Researcher: The target is a nucleotide-binding universal stress protein of the UspA family, from Niveibacterium.

Target sequence: MFHKILVAIDGSDASAHTLDVAAGLAITHEALLIVAHALDENLLPARHGGEPFGSRVDVQRVWRAEGEAVLAAARKHLDRPHLRIETLLLESDSLRADDQIADAVTANGVDLVVIGSHGRRGIQRWVLGSVAERVARKVECSVFVVRVRAPA

Starting nanobody, numbered sequentially like the target: QVQLQESGGGLVAAGGSLRLSCAASGNTFSINIMGWYRQAPGKERELVASITRRGTKYYADSVKGRFTISRDNAKNTVYLAMASLKPEDTAVYYCAANDGKSKGALYGPADDVDYWGQGTQVTVSS

Backbone model:
Amino acid sequence: MFHKILVAIDGSDASAHTLDVAAGLAITHEALLIVAHALDENLLPARHGGEPFGSRVDVQRVWRAEGEAVLAAARKHLDRPHLRIETLLLESDSLRADDQIADAVTANGVDLVVIGSHGRRGIQRWVLGSVAERVARKVECSVFVVRVRAPA
Amino acid sequence: QVQLQESGGGLVAAGGSLRLSCAASGNTFSINIMGWYRQAPGKERELVASITRRGTKYYADSVKGRFTISRDNAKNTVYLAMASLKPEDTAVYYCAANDGKSKGALYGPADDVDYWGQGTQVTVSS
Repeated sequence: MFHKILVAIDGSDASAHTLDVAAGLAITHEALLIVAHALDENLLPARHGGEPFGSRVDVQRVWRAEGEAVLAAARKHLDRPHLRIETLLLESDSLRADDQIADAVTANGVDLVVIGSHGRRGIQRWVLGSVAERVARKVECSVFVVRVRAPA
Repeated sequence: QVQLQESGGGLVAAGGSLRLSCAASGNTFSINIMGWYRQAPGKERELVASITRRGTKYYADSVKGRFTISRDNAKNTVYLAMASLKPEDTAVYYCAANDGKSKGALYGPADDVDYWGQGTQVTVSS
């Protein structure tokens, strides 16, 4: 039985569906739902409009604000009775998102990770995104991959 | 057992800076998470920042952008660099640590913490 469920989100359109699946699992199992977002320079464009922000501190400040907005939207989306939620904005000087998520899984005693898949169309089967694939290889707990179909 | 010893607290003017240190001793091999909680008079002990052995960091909303947590694994020491201090930051600051095998976490309520330091007072004058 699951007691602590972590859902990893990136603020994409698919996040709402992934959050709904995770919330349903958390309610069913009477589990704490931890909603996590990892700040990762390698997953976002380094520049907006081709010009970098000023200092590295300025870039980090903007990313924190964007990450906080992702988590705030998730909390608002999941505002419902009988659901215990914590939100975590994860940061690192060096770790990629998948490492940060795996690290948070261990650090919080998570027993189920829920992560969305955003596969490419054009092949005959659904393909896992790279972050989801790497997380699944790195954690020791169960992983639930929420399929998200790309628009036709 | 693990013992945690804080240092670096004190009195500082608003807008000032302080750097807290916490050295872990004893059976520290299994410690994964270290961090800082604080407790203002009449309030519950709240998480300030935490960091894993691998360097994944979490900050409470009230300190993001002003405080920086860091860790020296060779010295089993965690640091909290506090800048742009406000009177609202006045509290006793407690070092905290969790065993990697524990179900506890530093991303939430104080109830799940395995080891506490004695605390160090930080006072920010207006």

Modeller: All structures and outcomes here come from computational prediction, with no assay behind them.

Researcher: What do T52D, T56P and Y58I do in the nanobody's CDR2?

Modeller: That candidate is predicted to bind far worse, with no reliable placement. Binder Thr52 and Thr56 both hydrogen-bond to target Asp103, and binder Tyr58 rests on target Leu88. Aspartate probably repels Asp103, while proline has no hydroxyl to offer it.

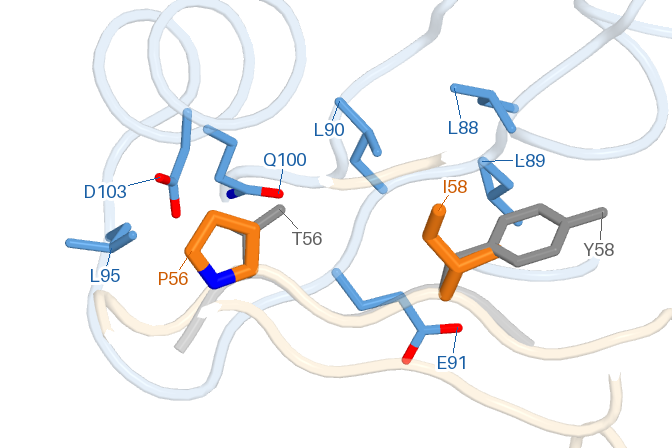
T56P and Y58I overlaid on the earlier pose near target Leu88, Leu90 and Asp103, with old side chains gray, new ones orange and target residues blue. Each close-up shows one of several predicted models, with close polar atoms joined by dashes; the text counts only contacts that most of the models share.

Researcher: How about N32H, T56S and D112E?

Modeller: Predicted binding is far worse, and the pose is uncertain. Binder Asn32 and Asp112 only graze the target, but Thr56 nestles against target Leu90, Gln100 and Asp103. Serine keeps the hydroxyl, so the missing methyl may matter.

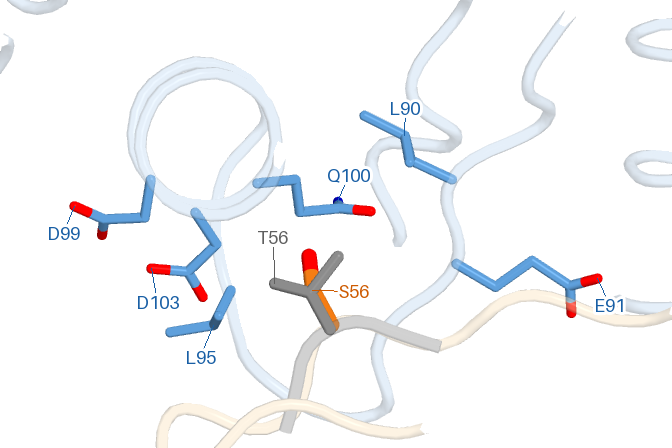
T56S beside target Leu90, Gln100 and Asp103.

Researcher: And T56S with K103W?

Modeller: Again the prediction is far worse, without a trustworthy pose. Binder Lys103 in CDR3 holds target Lys4 through its backbone, which tryptophan could also do. Suspicion falls on the recurring T56S, though it never appears alone.

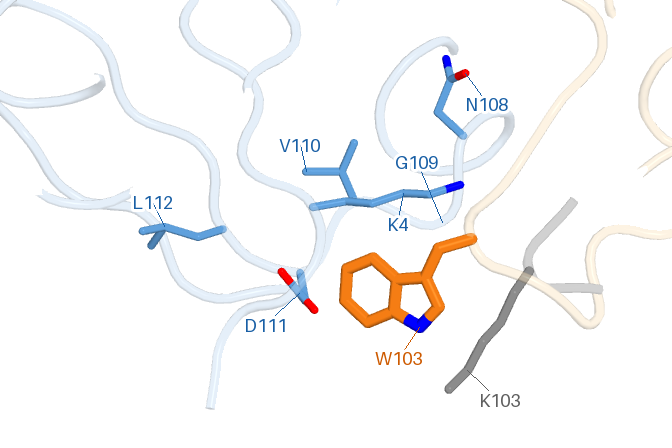
K103W overlaid on the earlier pose near target Lys4 and Asn108.

Researcher: What happens with Y107D and A110G in CDR3?

Modeller: They are predicted to bind far worse, with no dependable arrangement. Binder Tyr107 lies against target Leu88 and Asn108, whereas Ala110 has no steady contact. Trading a broad ring for a small charge beside leucine is the likelier problem.

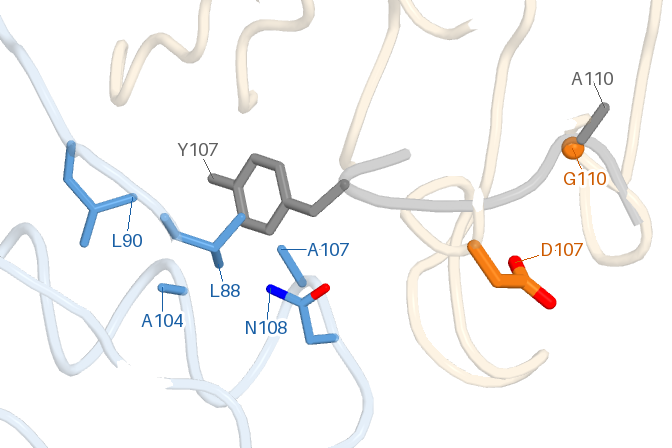
Y107D and A110G overlaid on the earlier pose near target Leu88 and Asn108.

Researcher: Y58P and G104S?

Modeller: Far worse binding is predicted. Proline still meets target Leu88, and serine, like glycine, only brushes the target. However, binder Gly55 loses its backbone hydrogen bond to target Ser92, suggesting that proline distorts CDR2.

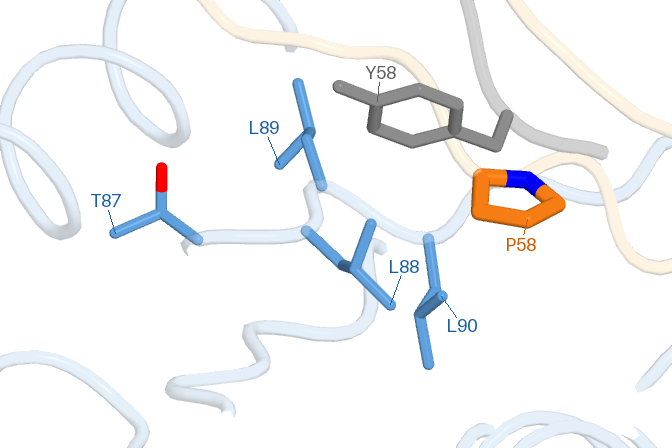
Y58P beside target Leu88 and Leu90.

Researcher: What about Y58L, Y59N and Y107W?

Modeller: Predicted binding is about the same, so the starting design remains the running best. Leucine preserves the contact with target Leu88, while asparagine mostly lets go of target Glu91. Tryptophan adds target Leu90 and Ala107 and hydrogen-bonds to Asn108. Gains and losses may cancel.

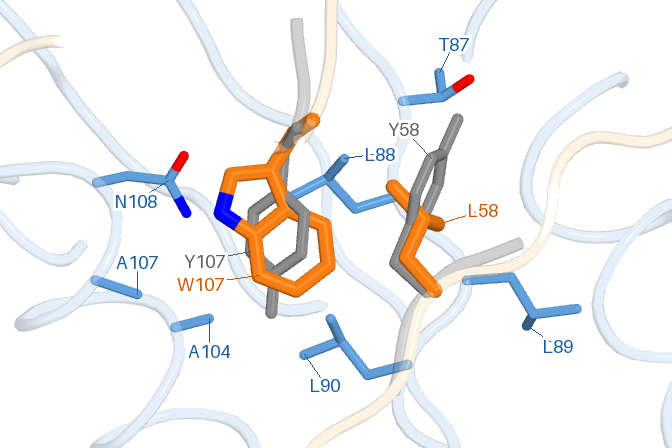
Y107W and Y58L near target Leu88, Leu90 and Asn108.

Researcher: Where do N32F, K103R and A105G lead?

Modeller: This candidate is predicted to bind better and becomes the running best. In CDR1, phenylalanine covers target Asp103, Thr106 and Ala107, where asparagine hardly reached. Binder Arg54 gains a hydrogen bond to target Asp99's backbone. The other two substitutions loosen contacts with target Lys4 and Asn108, so the ring lying across the helix is a plausible, unproven cause.

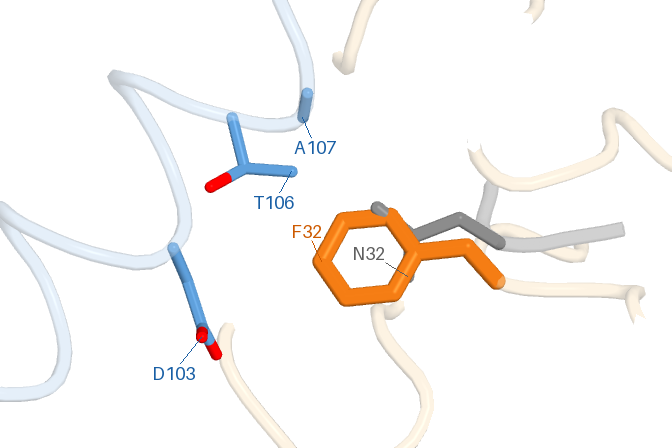
N32F beside target Asp103, Thr106 and Ala107.

Researcher: Building on that, F32M and Y59D?

Modeller: The pair is predicted to bind far worse. Flexible methionine keeps none of the ring's contacts, and aspartate brings negative charge near target Glu91. Binder Arg54 also loses its hydrogen bond to target Asp99 and a salt bridge to Asp103. Either substitution could be responsible.

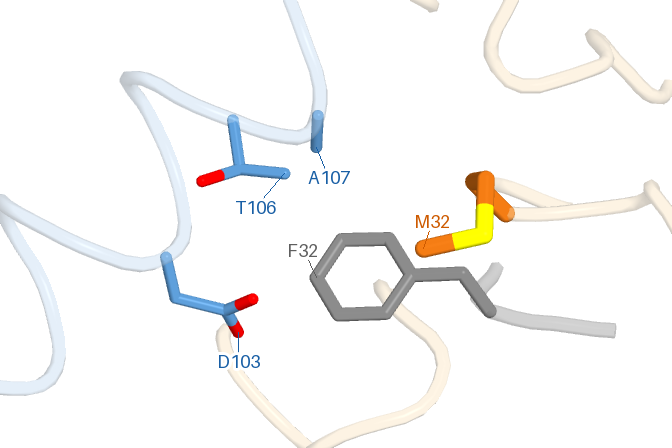
F32M near target Asp103, Thr106 and Ala107.

Researcher: K101N with A110G?

Modeller: Better binding is predicted, and both carry forward into the running best. Neither position steadily contacts the target, before or after. Binder Tyr107 shifts from target Leu88 to Leu32 and Lys4, hydrogen-bonding to the latter. The effect seems indirect, perhaps through CDR3's shape.

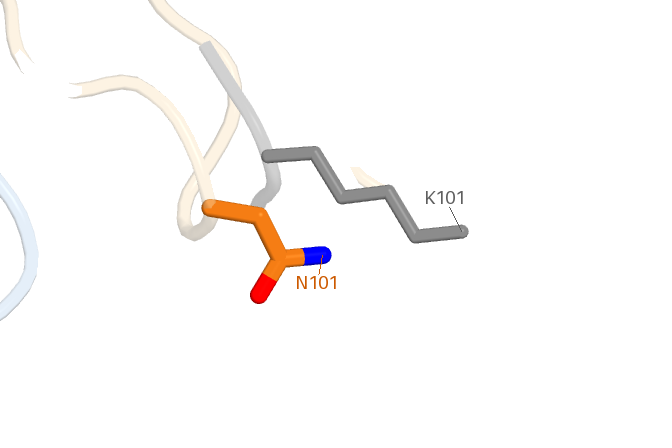
K101N, with no target residue close enough to draw.

Researcher: What of Y58F, Y59S and Y107F?

Modeller: Together they are predicted to bind worse. Binder Phe58 adds target Leu90, but Ser59 leaves target Glu91. Without a hydroxyl, binder Phe107 loses the bond to target Lys4 and returns to Leu88. Binder Leu106's backbone bond to target Asn108 also goes, so CDR3 may sit less securely.

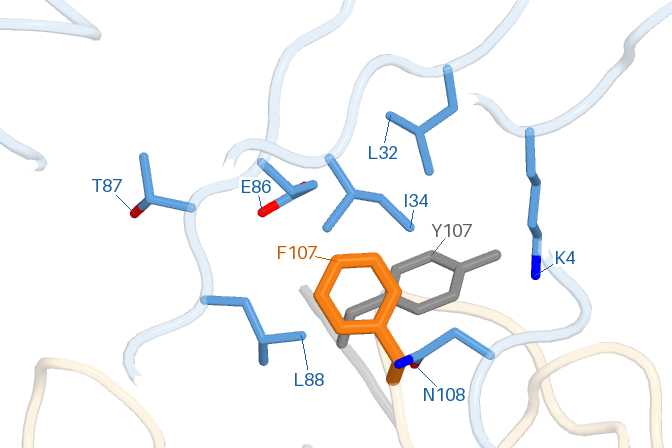
Y107F near target Lys4, Leu32 and Leu88.

Researcher: Suppose we take T56V, R103P and G108S.

Modeller: The prediction is far worse, with no credible pose. Valine matches threonine's shape but cannot hydrogen-bond to target Asp103. Proline could disturb binder Arg103's backbone bond to target Lys4, present in the running best. Binder Gly108 only skims target Glu86.

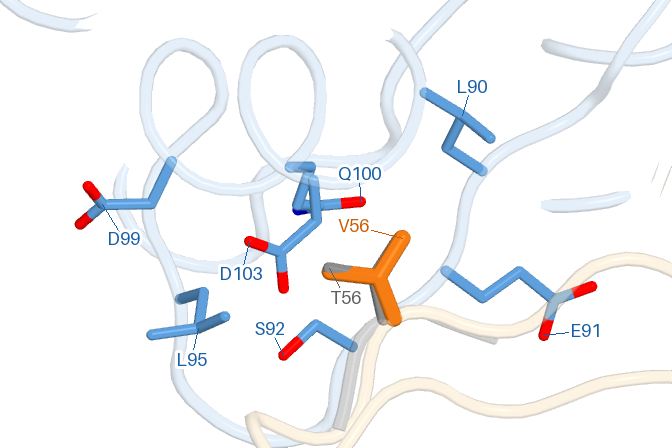
T56V beside target Leu90, Gln100 and Asp103.

Researcher: And Y58F with G104T?

Modeller: This one is predicted to bind far worse. Phenylalanine reaches beyond target Leu88 to Leu90, Ala104 and Ala107, but threonine keeps little of glycine's light contact. Binder Ile33 leaves target Ala107, and Leu106 loses its bond to target Asn108. Extra contact at one spot may come at its neighbours' expense.

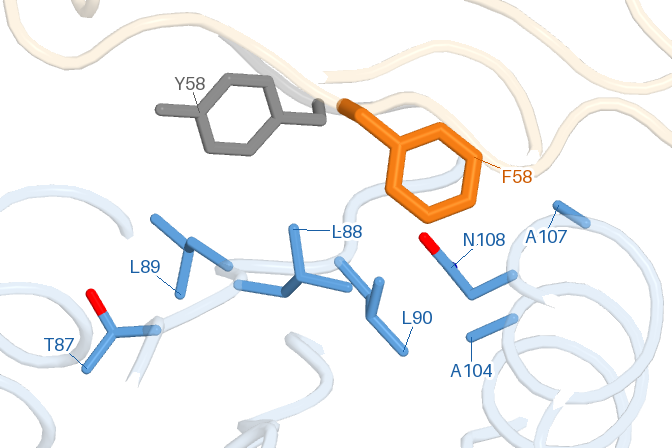
Y58F near target Leu88, Leu90, Ala104 and Ala107.

Researcher: T52L and G55I?

Modeller: Predicted binding falls far below the running best, and the placement is unreliable. Leucine cannot replace binder Thr52's hydrogen bond to target Asp103. Isoleucine may crowd the turn where Gly55's backbone bonds to target Ser92.

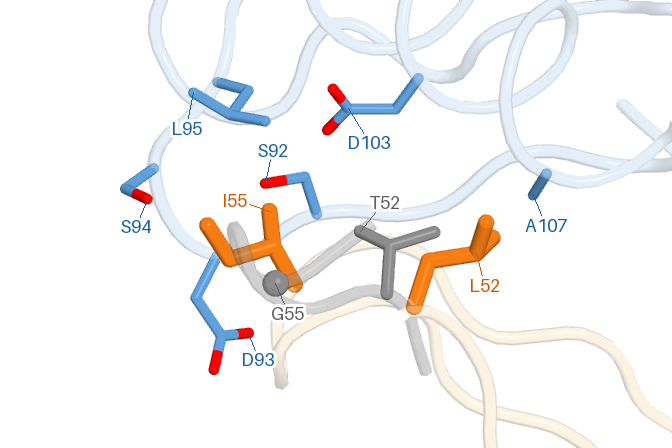
G55I and T52L near target Ser92 and Asp103.

Researcher: How do R54L and T56V fare?

Modeller: Far worse in the prediction, with no settled pose. Binder Arg54 forms salt bridges with target Asp99 and Asp103, and Thr56 hydrogen-bonds to the latter. Nonpolar replacements would leave that acidic patch short of partners.

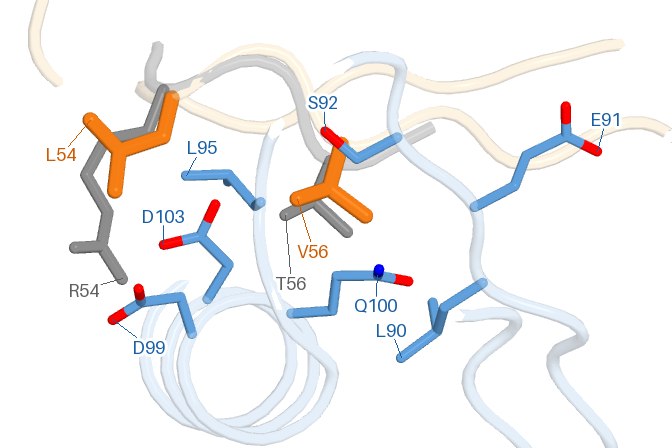
T56V and R54L overlaid on the earlier pose near target Asp99 and Asp103.

Researcher: T56L and Y59K?

Modeller: They are predicted to bind far worse. Leucine keeps threonine's neighbours and adds target Ala104, but forfeits the hydrogen bond to Asp103. Lysine, replacing the tyrosine against target Glu91, ends up near the like-charged target Arg64. Binder Tyr58 also slips off target Leu88.

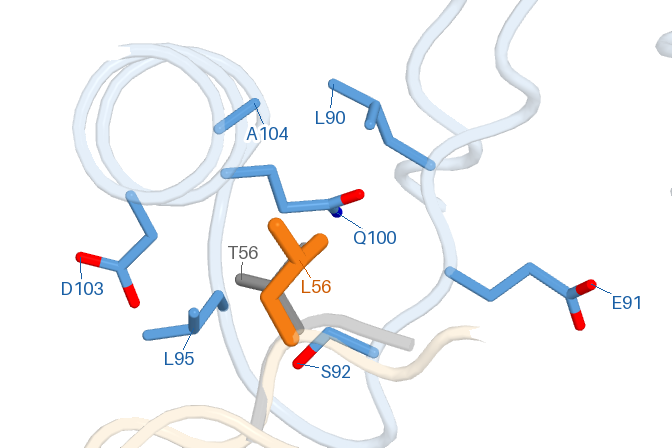
T56L beside target Leu90, Asp103 and Ala104.

Researcher: What about T52K, K57N and Y107E?

Modeller: Far worse binding is predicted, without a convincing pose. Lysine might suit target Asp103 in charge, but is probably too long for Thr52's place. Asparagine cannot keep binder Lys57's salt bridge to target Asp93, and glutamate removes the ring against target Lys4 and Leu32.

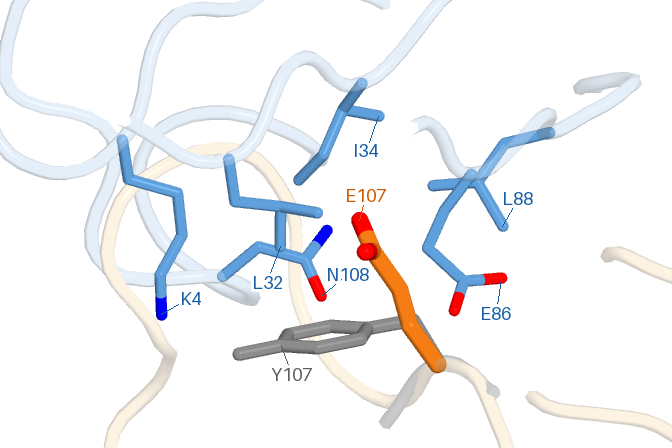
Y107E overlaid on the earlier pose near target Lys4, Leu32 and Glu86.

Researcher: G100N and G105V?

Modeller: This candidate is predicted to bind far worse. Asparagine, like glycine, just grazes target Thr106. Valine presses against target Asn108, while binder Arg103 and Leu106 lose their backbone bonds to target Lys4 and Asn108. A branched side chain may wedge the loop away.

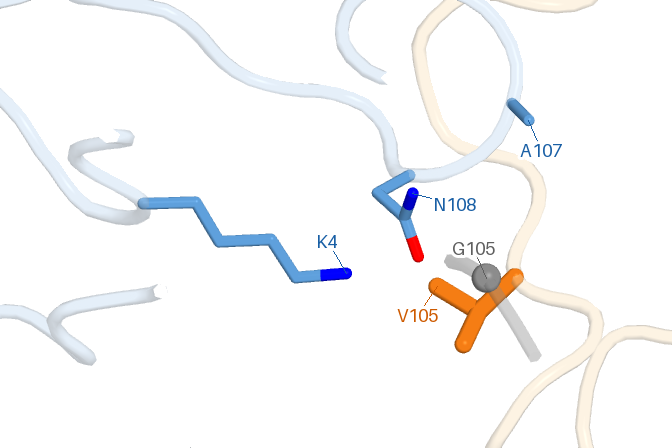
G105V near target Lys4, Ala107 and Asn108.

Researcher: And Y59G with G100P?

Modeller: The pair is predicted to bind better and joins the running best. Proline settles against target Thr106 and may stiffen CDR3. Glycine gives up tyrosine's contact with target Glu91, which gains a salt bridge from the binder's framework Lys64. Binder Tyr58 adds target Leu90 and a hydrogen bond to Asn108. The two substitutions' contributions cannot be separated.

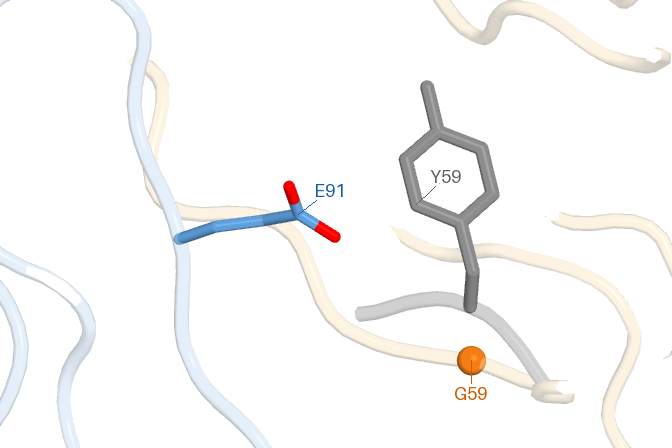
Y59G near target Glu91.

Researcher: Which design comes out best overall?

Modeller: That one, carrying N32F, Y59G, G100P, K101N, K103R, A105G and A110G. It is predicted to bind far better than the start, with a confidently modelled interface.

Final sequence: QVQLQESGGGLVAAGGSLRLSCAASGNTFSIFIMGWYRQAPGKERELVASITRRGTKYGADSVKGRFTISRDNAKNTVYLAMASLKPEDTAVYYCAANDPNSRGGLYGPGDDVDYWGQGTQVTVSS

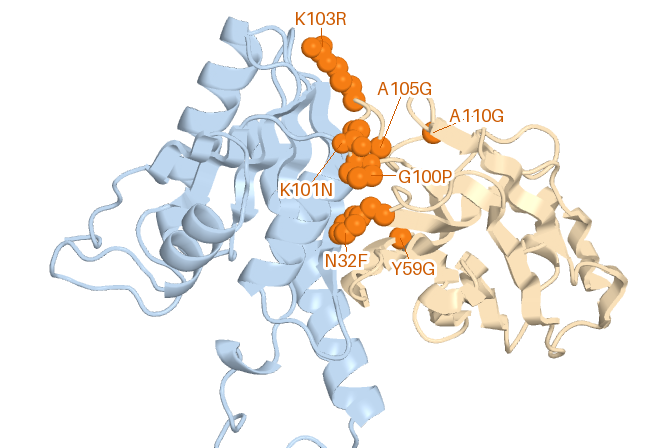
The final complex, with the target pale blue, the binder pale orange and side chains that differ from the start as orange spheres.

Researcher: What does this target want from a binder?

Modeller: The predictions favor a polar CDR2 facing target Asp99 and Asp103: arginine at binder position 54, and small hydroxyl-bearing threonines at 52 and 56. Every candidate altering those residues is predicted to bind far worse, though each carries other substitutions. Binder Gly55 and Lys57 supply backbone bonds, and Lys57 and Lys64 pair with target Asp93 and Glu91.

Along the target's helix, they favor an aromatic ring at binder position 32, with Ile33 and Pro100 nearby. Against its strands, they favor binder Tyr58 on the leucines and Tyr107, whose ring and hydroxyl both find partners, although leucine and tryptophan respectively are tolerated together.

They disfavor candidates that put charge at binder positions 59 or 107, or larger side chains in place of glycines 55, 104 and 105. Added contact seldom seems to pay when it costs existing hydrogen bonds.